# A minibinder for an 8-oxo-dGTP diphosphatase

The starting design was an 88-residue, largely helical minibinder, modelled with its short strand lying against a strand of the target, 8-oxo-dGTP diphosphatase from Flammeovirga.

Target sequence: MTTKQLLQVATAVIINPDSPEEFLLAKRPLDRHLGGQWEFAGGKIEEGEDPEHAIVRELKEEFDIEVEVINKVCQHVYHYPEVSLDLHTFRVKIVSGDIKLLEHDAAVWVSKNEVETYLLASSNHEILQHI

Starting binder: GNEPLSDAELRRAMRVLVRVMKRAGVLLSERAQESLLEYAIEERMSIDGMVEYAREILEEIWGGSREEKARATVAEFRRDLEEELAKQ

A model of the two together, with the target as the first chain:
């Protein structure tokens, strides 16, 4: 029996505190499998971990910021050839810290209208329908 | 400026670039900043070279969709760079 793994992933729409209509896109390192693509940041939800806890943990790890979850934006499944992702997406606000890029090469504050000009990771396109 | 900048001057130029880009809403990791600086040093960039480099970096980030903002940001970078390098 062959069952394709379904990975639980948390992603974030991080609101710009200085311009609430903007959110963060982060660029994966060029030396990665999908290098050069932009994404809504996030990571794996660990076994037994609450999705909201996971996104708070991931954003601390990736950007050295403390966030508060405002609301759930959406949840959707995306199928890559090797793996499927179940993405839980949350709108968050920064409550303390300044963004440091600990795992990404670059990040930009963008509005929804501007996102279309970026090479966005395939699994993230559905998020645009909910923001 | 067509004269190659020293390594020290290129490091100062990179700090100016990072500051200008942050004002424009663009953040770079320390690793990315170091990689960009290493390339500028290898290429022996001048002021004109750094200005063109800034334009290329912003074109990659914004994909040409923010042409007016990119021109303004590059102009700001040139002014700030020339002021920075004029210091003793």
């Amino acid at each position: 029996m062959t069952t394709k793994q379904l990975l639980q992933v948390a992603t974030a729409v991080i609101i710009n505190p200085d311009s609430p209509e903007e959110f963060l896109l982060a660029k994966r390192p060029l030396d990665r499998h999908l290098g050069g693509q932009w994404e809504f940041a996030g990571g794996k939800i660990e076994e037994g971990e609450d999705p909201e806890h996971a996104i708070v943990r991931e954003l601390k790890e990736e950007f050295d910021i403390e966030v508060e979850v405002i609301n759930k934006v959406c949840q959707h499944v995306y199928h890559y050839p090797e793996v499927s992702l179940d993405l839980h997406t949350f709108r968050v606000k920064i409550v303390s810290g300044d963004i440091k890029l600990l795992e990404h090469d670059a990040a930009v504050w963008v509005s929804k209208n501007e996102v279309e000009t970026y090479l966005l990771a395939s699994s993230n396109h559905e998020i645009l329908q909910h923001i | 400026g067509n004269e190659p900048l020293s390594d020290a001057e290129l490091r100062r130029a990179m700090r100016v670039l990072v500051r200008v880009m942050k004002r424009a809403g663009v953040l770079l990791s320390e690793r990315a900043q170091e990689s960009l600086l290493e390339y500028a040093i290898e290429e022996r960039m001048s002021i004109d070279g750094m200005v063109e480099y800034a334009r290329e970096i912003l074109e990659e980030i914004w994909g040409g969709s923010r042409e007016e903002k990119a021109r303004a940001t590059v102009a700001e970078f040139r002014r700030d760079l020339e002021e920075e390098l004029a210091k003793q």

Binder Gly25, Leu27 and Ser29 made backbone hydrogen bonds to target Trp109, Ala107 and Asp105, respectively. Binder Leu27 also packed against target Ile99, Leu101 and Ala107, and binder Val26 against target Val108. Farther along, binder Ile61 rested on target Trp38 and binder Ser65 on target Thr117. Salt bridges joined binder Arg31, Glu60 and Arg66 to target Asp105, Lys27 and Glu114.

All structures and binding effects described here came from computation rather than measurement. Each variant was made from, and compared with, the best design so far, called the current lead.

## The paired strand and the third helix

Introducing G25E into the binder lowered its predicted affinity. This loop position kept its backbone hydrogen bond to target Trp109, and the glutamate packed on that residue, but it also brought a negative charge near target Glu22. Placing a side chain where glycine had none may have been costly, with repulsion possibly contributing.

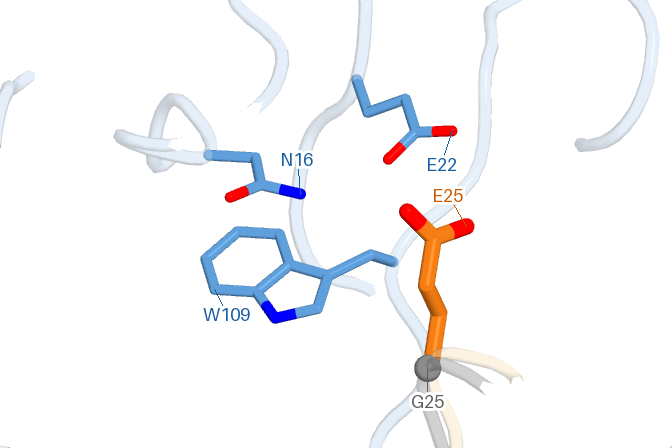
G25E near target Asn16, Glu22 and Trp109, with the old side chain in gray, the new one in orange and target residues in blue. Here and below, any dashes link polar atoms that lie close in one sampled model; only those that persist from model to model count as bonds in the text.

Variant L27P gave a large loss of predicted affinity, and the binder could no longer be placed on the target with confidence. Proline lacks the amide hydrogen used in strand pairing and fits poorly within strands, so it probably disrupted both the bond to target Ala107 and leucine's hydrophobic packing.

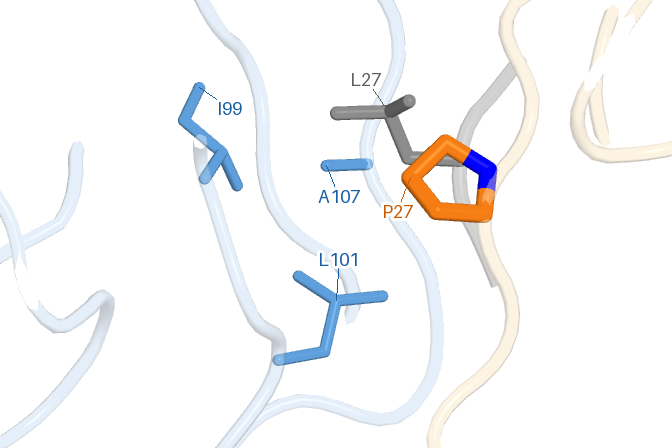
L27P with target Ile99, Leu101 and Ala107.

Predicted affinity for the I61W variant went down. At this site in the third helix, tryptophan still packed on target Trp38, reached Ala106 and made a backbone hydrogen bond to Tyr118. Binder Arg66 also gained a salt bridge to target Glu22. These additions did not explain the loss, although the bulky ring may have been awkward to accommodate.

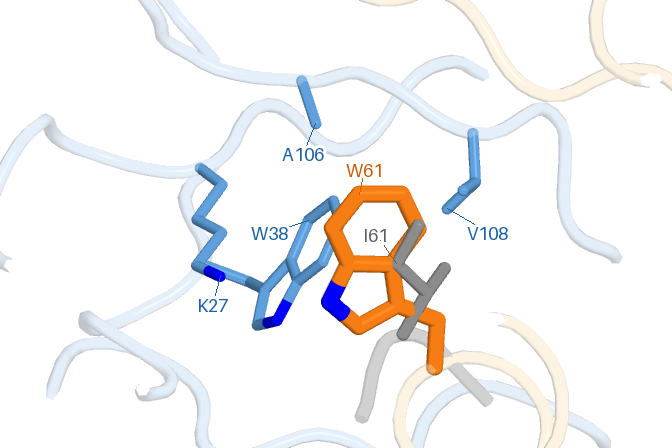
I61W with target Lys27, Trp38, Ala106 and Val108.

In the L27R/E60L variant, predicted recognition of the target was far poorer than in the current lead, and no reliable bound arrangement emerged. Arginine brought a charge to the position facing the target's hydrophobic patch, while leucine removed the salt-bridge partner of target Lys27. Either substitution could have been responsible.

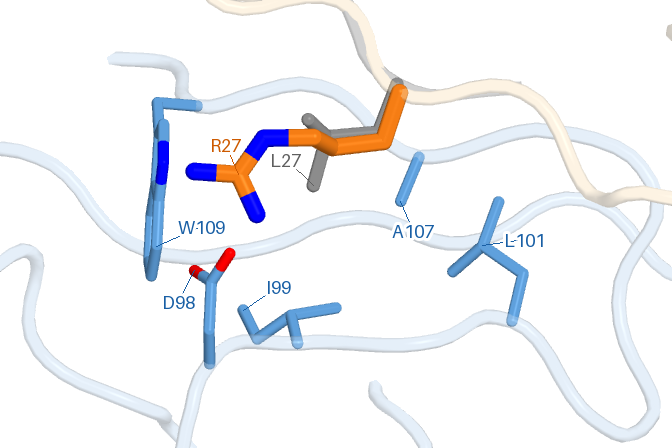
L27R with target Asp98, Ile99, Leu101, Ala107 and Trp109.

Relative to the current lead, I61A was predicted to bind about the same. Packing on target Trp38 disappeared, while a backbone hydrogen bond to target Tyr118 and a salt bridge from binder Arg66 to target Glu22 appeared. The Trp38 contact therefore seemed dispensable or easily compensated. The starting design remained the lead.

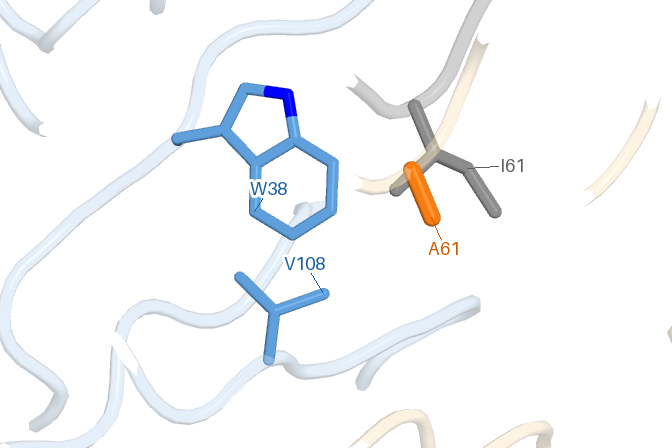
I61A with target Trp38 and Val108.

## The loop after the third helix, the strand and the first helix

When G63Q/R66I was introduced, predicted binding improved, and this variant became the current lead. Binder Gly63 had made no steady contact, whereas Gln63 formed a backbone hydrogen bond to target Thr117. Ile66 gave up arginine's salt bridge to target Glu114 and found no steady partner. The new bond may have outweighed that loss, but this variant could not separate the two substitutions.

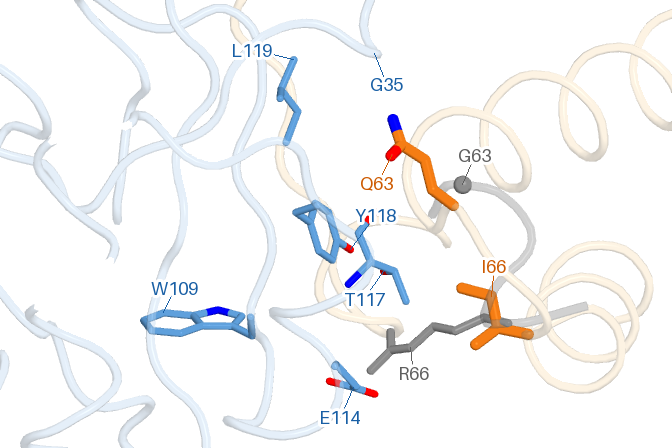
G63Q/R66I with target residues including Trp109, Glu114, Thr117 and Tyr118.

Introducing S29D sharply lowered predicted affinity. Like serine, the aspartate just beyond the binder's strand packed on target Leu101 and Asp105 and kept the backbone bond to Asp105. It also placed one carboxylate beside another, making repulsion from Asp105 the likely cause.

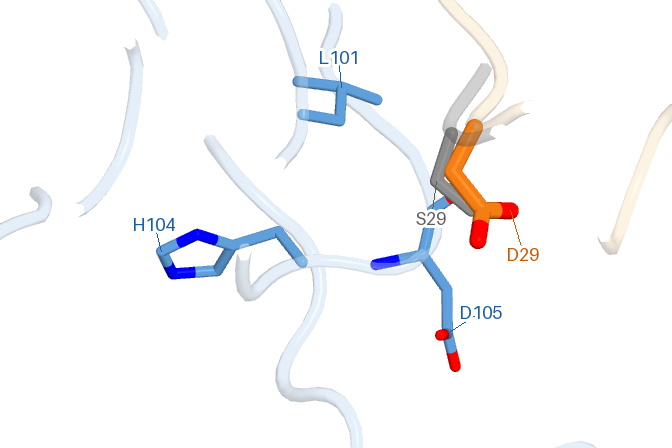
S29D with target Leu101, His104 and Asp105.

Variant L28W/Q63A also produced a large predicted loss. In the binder's strand, Leu28 had only grazed target Leu101, Asp105 and Ala106. Trp28 packed on Ala106, but neighbouring Leu27 lost its packing on target Ala107. In the loop, Ala63 touched target Thr117 without the earlier hydrogen bond. A displaced strand, a loosened loop or both could have accounted for the result.

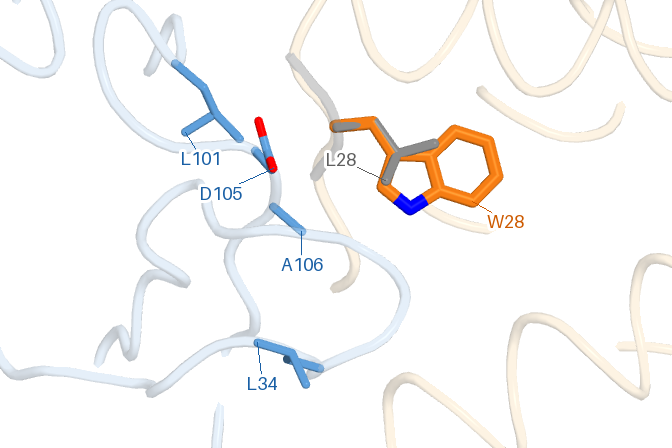
L28W with target Leu34, Leu101, Asp105 and Ala106.

Predicted affinity for the A8E variant stayed about the same. Neither residue at this position in the first helix made steady contact with the target, so the added charge apparently had little to act on.

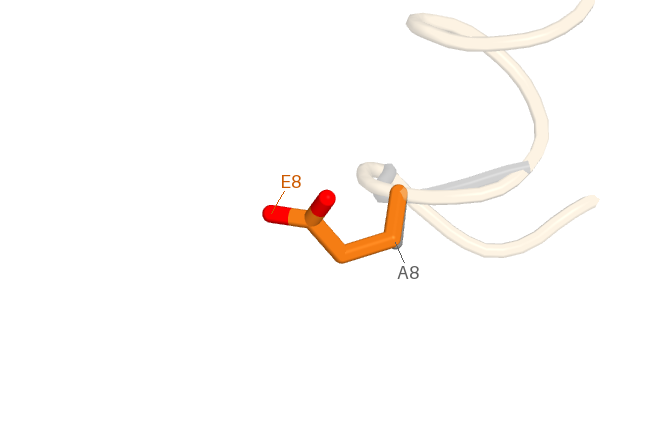
A8E, with no target residue close enough to be drawn.

In the L27F variant, predicted recognition improved over the current lead, and the substitution was carried forward. Phenylalanine preserved the backbone bond to target Ala107 and the packing on Ile99, Leu101 and Ala107, while extending to target Leu24 and Trp109. Its broad, nonpolar ring probably covered this hydrophobic patch more completely than leucine had.

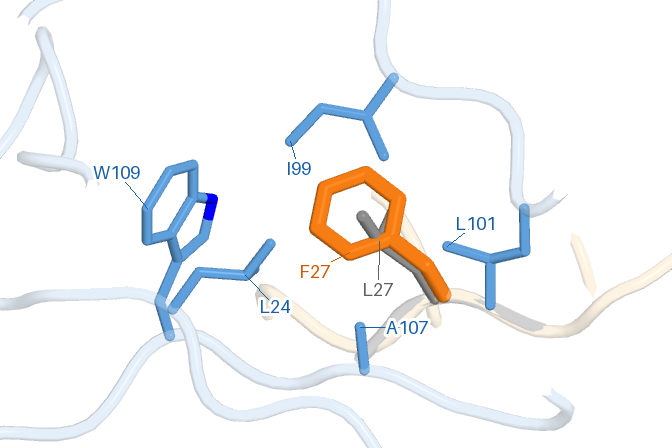
L27F with target Leu24, Ile99, Leu101, Ala107 and Trp109.

## The target's Glu114 helix and Trp109 strand

Relative to the current lead, K69M was predicted to bind worse. Lys69, in the binder's fourth helix, had formed a salt bridge with target Glu114, whereas methionine made no steady contact. With isoleucine at binder position 66, this probably left the glutamate without a polar partner.

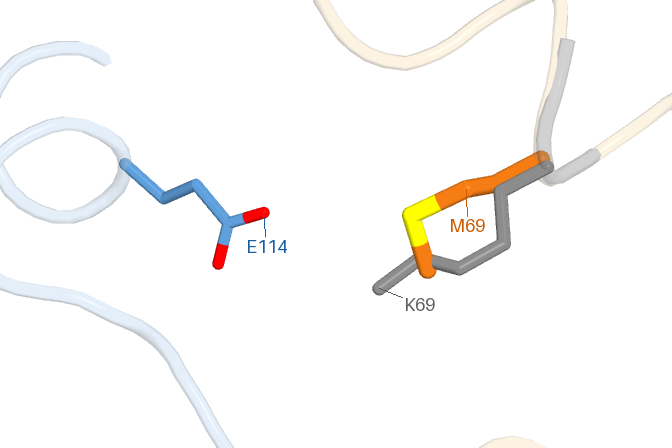
K69M with target Glu114.

When G25L was introduced, predicted binding was severely impaired. Leucine kept the backbone bond to target Trp109 and packed against it, but binder Phe27 lost contact with target Leu24. New packing of binder Ala32 on target Asp105 and binder Ile61 on target Trp38 did not compensate. Since both a charged and a nonpolar replacement had fared poorly, position 25 probably depended on glycine's small size or backbone freedom.

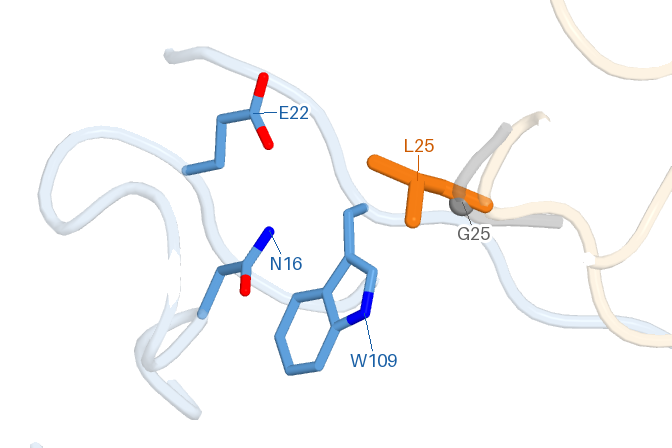
G25L with target Asn16, Glu22 and Trp109.

Introducing F27Q/A32S greatly reduced predicted affinity. Gln27 kept the strand bond to target Ala107 and hydrogen-bonded to the backbone of Ile99, but of the ring's packing partners only Leu101 remained. Ser32, in the second helix, hydrogen-bonded to the backbone of target Asp105, which alanine had scarcely touched, and binder Ser29 did likewise. The new polar contacts apparently could not replace the hydrophobic packing, although neither substitution was tested alone.

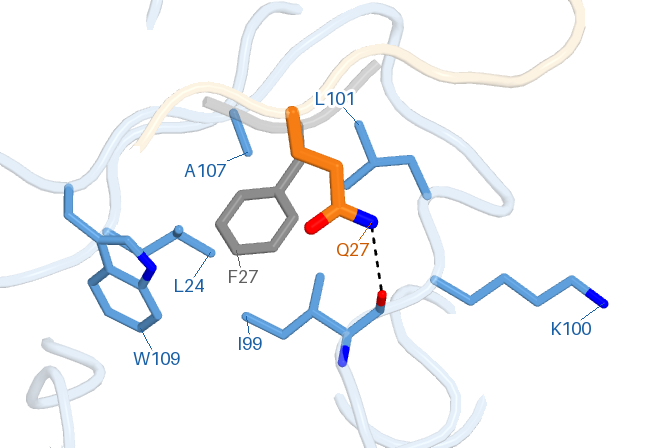
F27Q with target residues including Leu24, Ile99, Leu101, Ala107 and Trp109.

Variant I66R gave a gain in predicted affinity and became the current lead. Ile66 had by then been packing on target Glu114. The restored arginine kept that contact and formed salt bridges to both Glu114 and Glu22, while binder Lys69 lost its bridge to Glu114. Packing on target Val108 passed from binder Val26 to Ile61 and Trp62. Arginine probably suited this acidic site better, which suggested that the earlier gain from G63Q/R66I had come from Gln63.

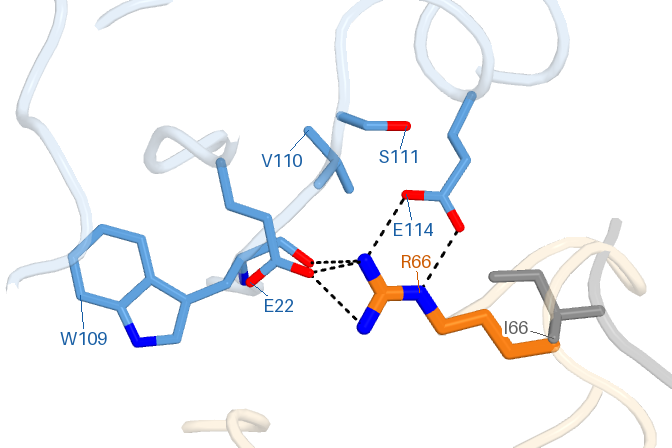
I66R with target Glu22, Trp109, Val110, Ser111 and Glu114.

## The helical body and the adjoining loop

Predicted affinity for the I47V variant was essentially unchanged. Neither isoleucine nor the smaller valine at this site in the third helix had a steady target partner, and the substitution was not retained.

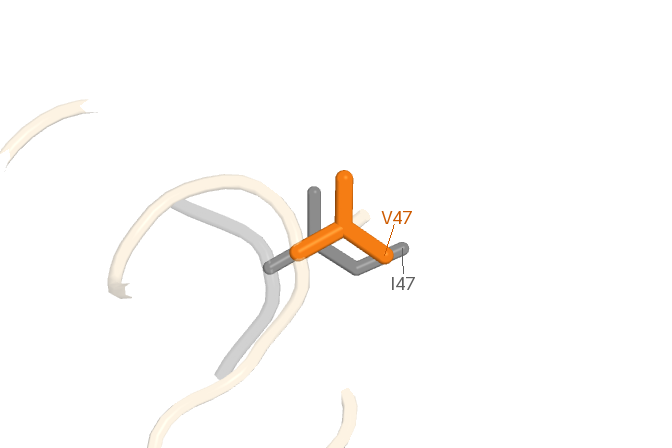
I47V, with no target residue near enough to show.

In the E59R variant, predicted recognition roughly equalled that of the current lead. The substitution reversed a charge in the third helix, but neither side chain engaged the target steadily, which probably explained the lack of effect.

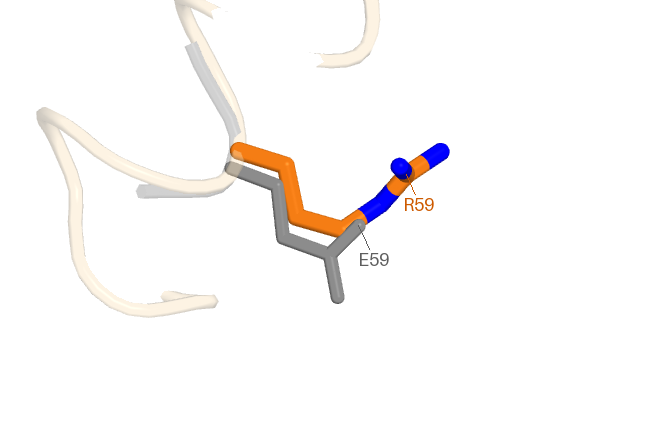
E59R, with no target residue within drawing range.

Relative to the current lead, E34R was expected to bind about equally well. This position in the second helix had no steady target contact with either charge. Binder Arg31 gained a salt bridge to target Asp31, without an evident benefit.

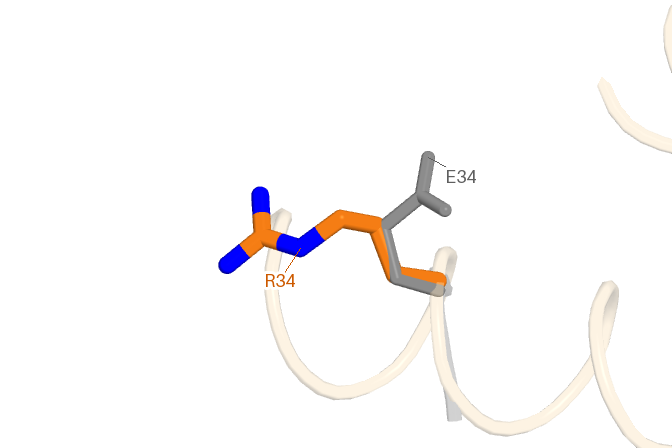
E34R, with no target residue close enough to appear.

When V18A was introduced, predicted binding showed no real change. Neither residue at this site in the first helix contacted the target steadily. The bridge between binder Arg31 and target Asp31 appeared again, and again the lead was unchanged.

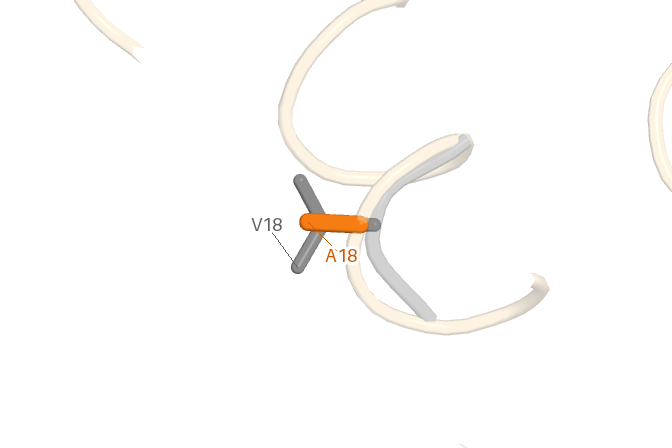
V18A, with no nearby target residue to draw.

Introducing R66Q left predicted affinity about where it was, and arginine was kept. Glutamine replaced the salt bridges to target Glu22 and Glu114 with a hydrogen bond to Glu114. Packing on target Val108 returned from binder Ile61 and Trp62 to Val26. A long polar side chain thus seemed sufficient here, even without a positive charge.

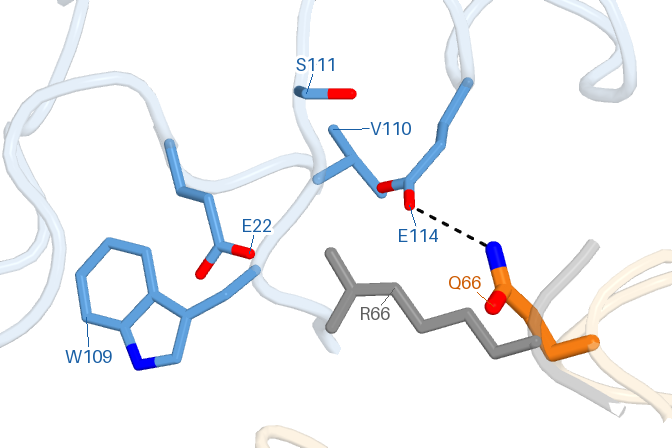
R66Q with target Glu22, Trp109, Val110, Ser111 and Glu114.

## The assembled interface

The best design overall was the lead obtained with I66R. Because that substitution restored the original residue, it differed from the start only by L27F/G63Q. It was predicted to bind far better than the starting design, and its interface was modelled with confidence.

Final binder: GNEPLSDAELRRAMRVLVRVMKRAGVFLSERAQESLLEYAIEERMSIDGMVEYAREILEEIWQGSREEKARATVAEFRRDLEEELAKQ

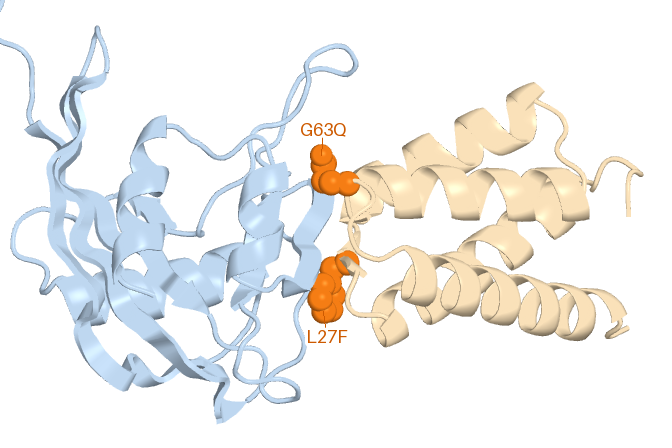
The final complex, with the target in pale blue, the binder in pale orange and the side chains that differ from the start as orange spheres.

The predictions favored a binder whose positions 25, 27 and 29 paired, backbone to backbone, with target Trp109, Ala107 and Asp105. Position 27 did best with a large hydrophobic side chain, phenylalanine, covering target Leu24, Ile99, Leu101, Ala107 and Trp109. Glycine was preferred at 25, and serine over aspartate at 29, with binder Arg31 supplying a positive partner for target Asp105.

At the other end of the interface, the predictions favored glutamine at binder position 63, packed against target Thr117 and Tyr118, and a polar partner for target Glu114, with arginine or glutamine serving at 66. Binder Ile61 and Trp62 rested on target Val108, although alanine had been tolerated at 61. Substitutions at positions without target contact made little difference.

The predictions argued against bulky side chains at binder position 25, proline at 27, a negative charge at 29, tryptophan at 61, and leaving target Glu114 without a polar partner. Polar or charged residues at 27 and tryptophan at 28 also looked unfavorable, though each was seen only alongside another substitution.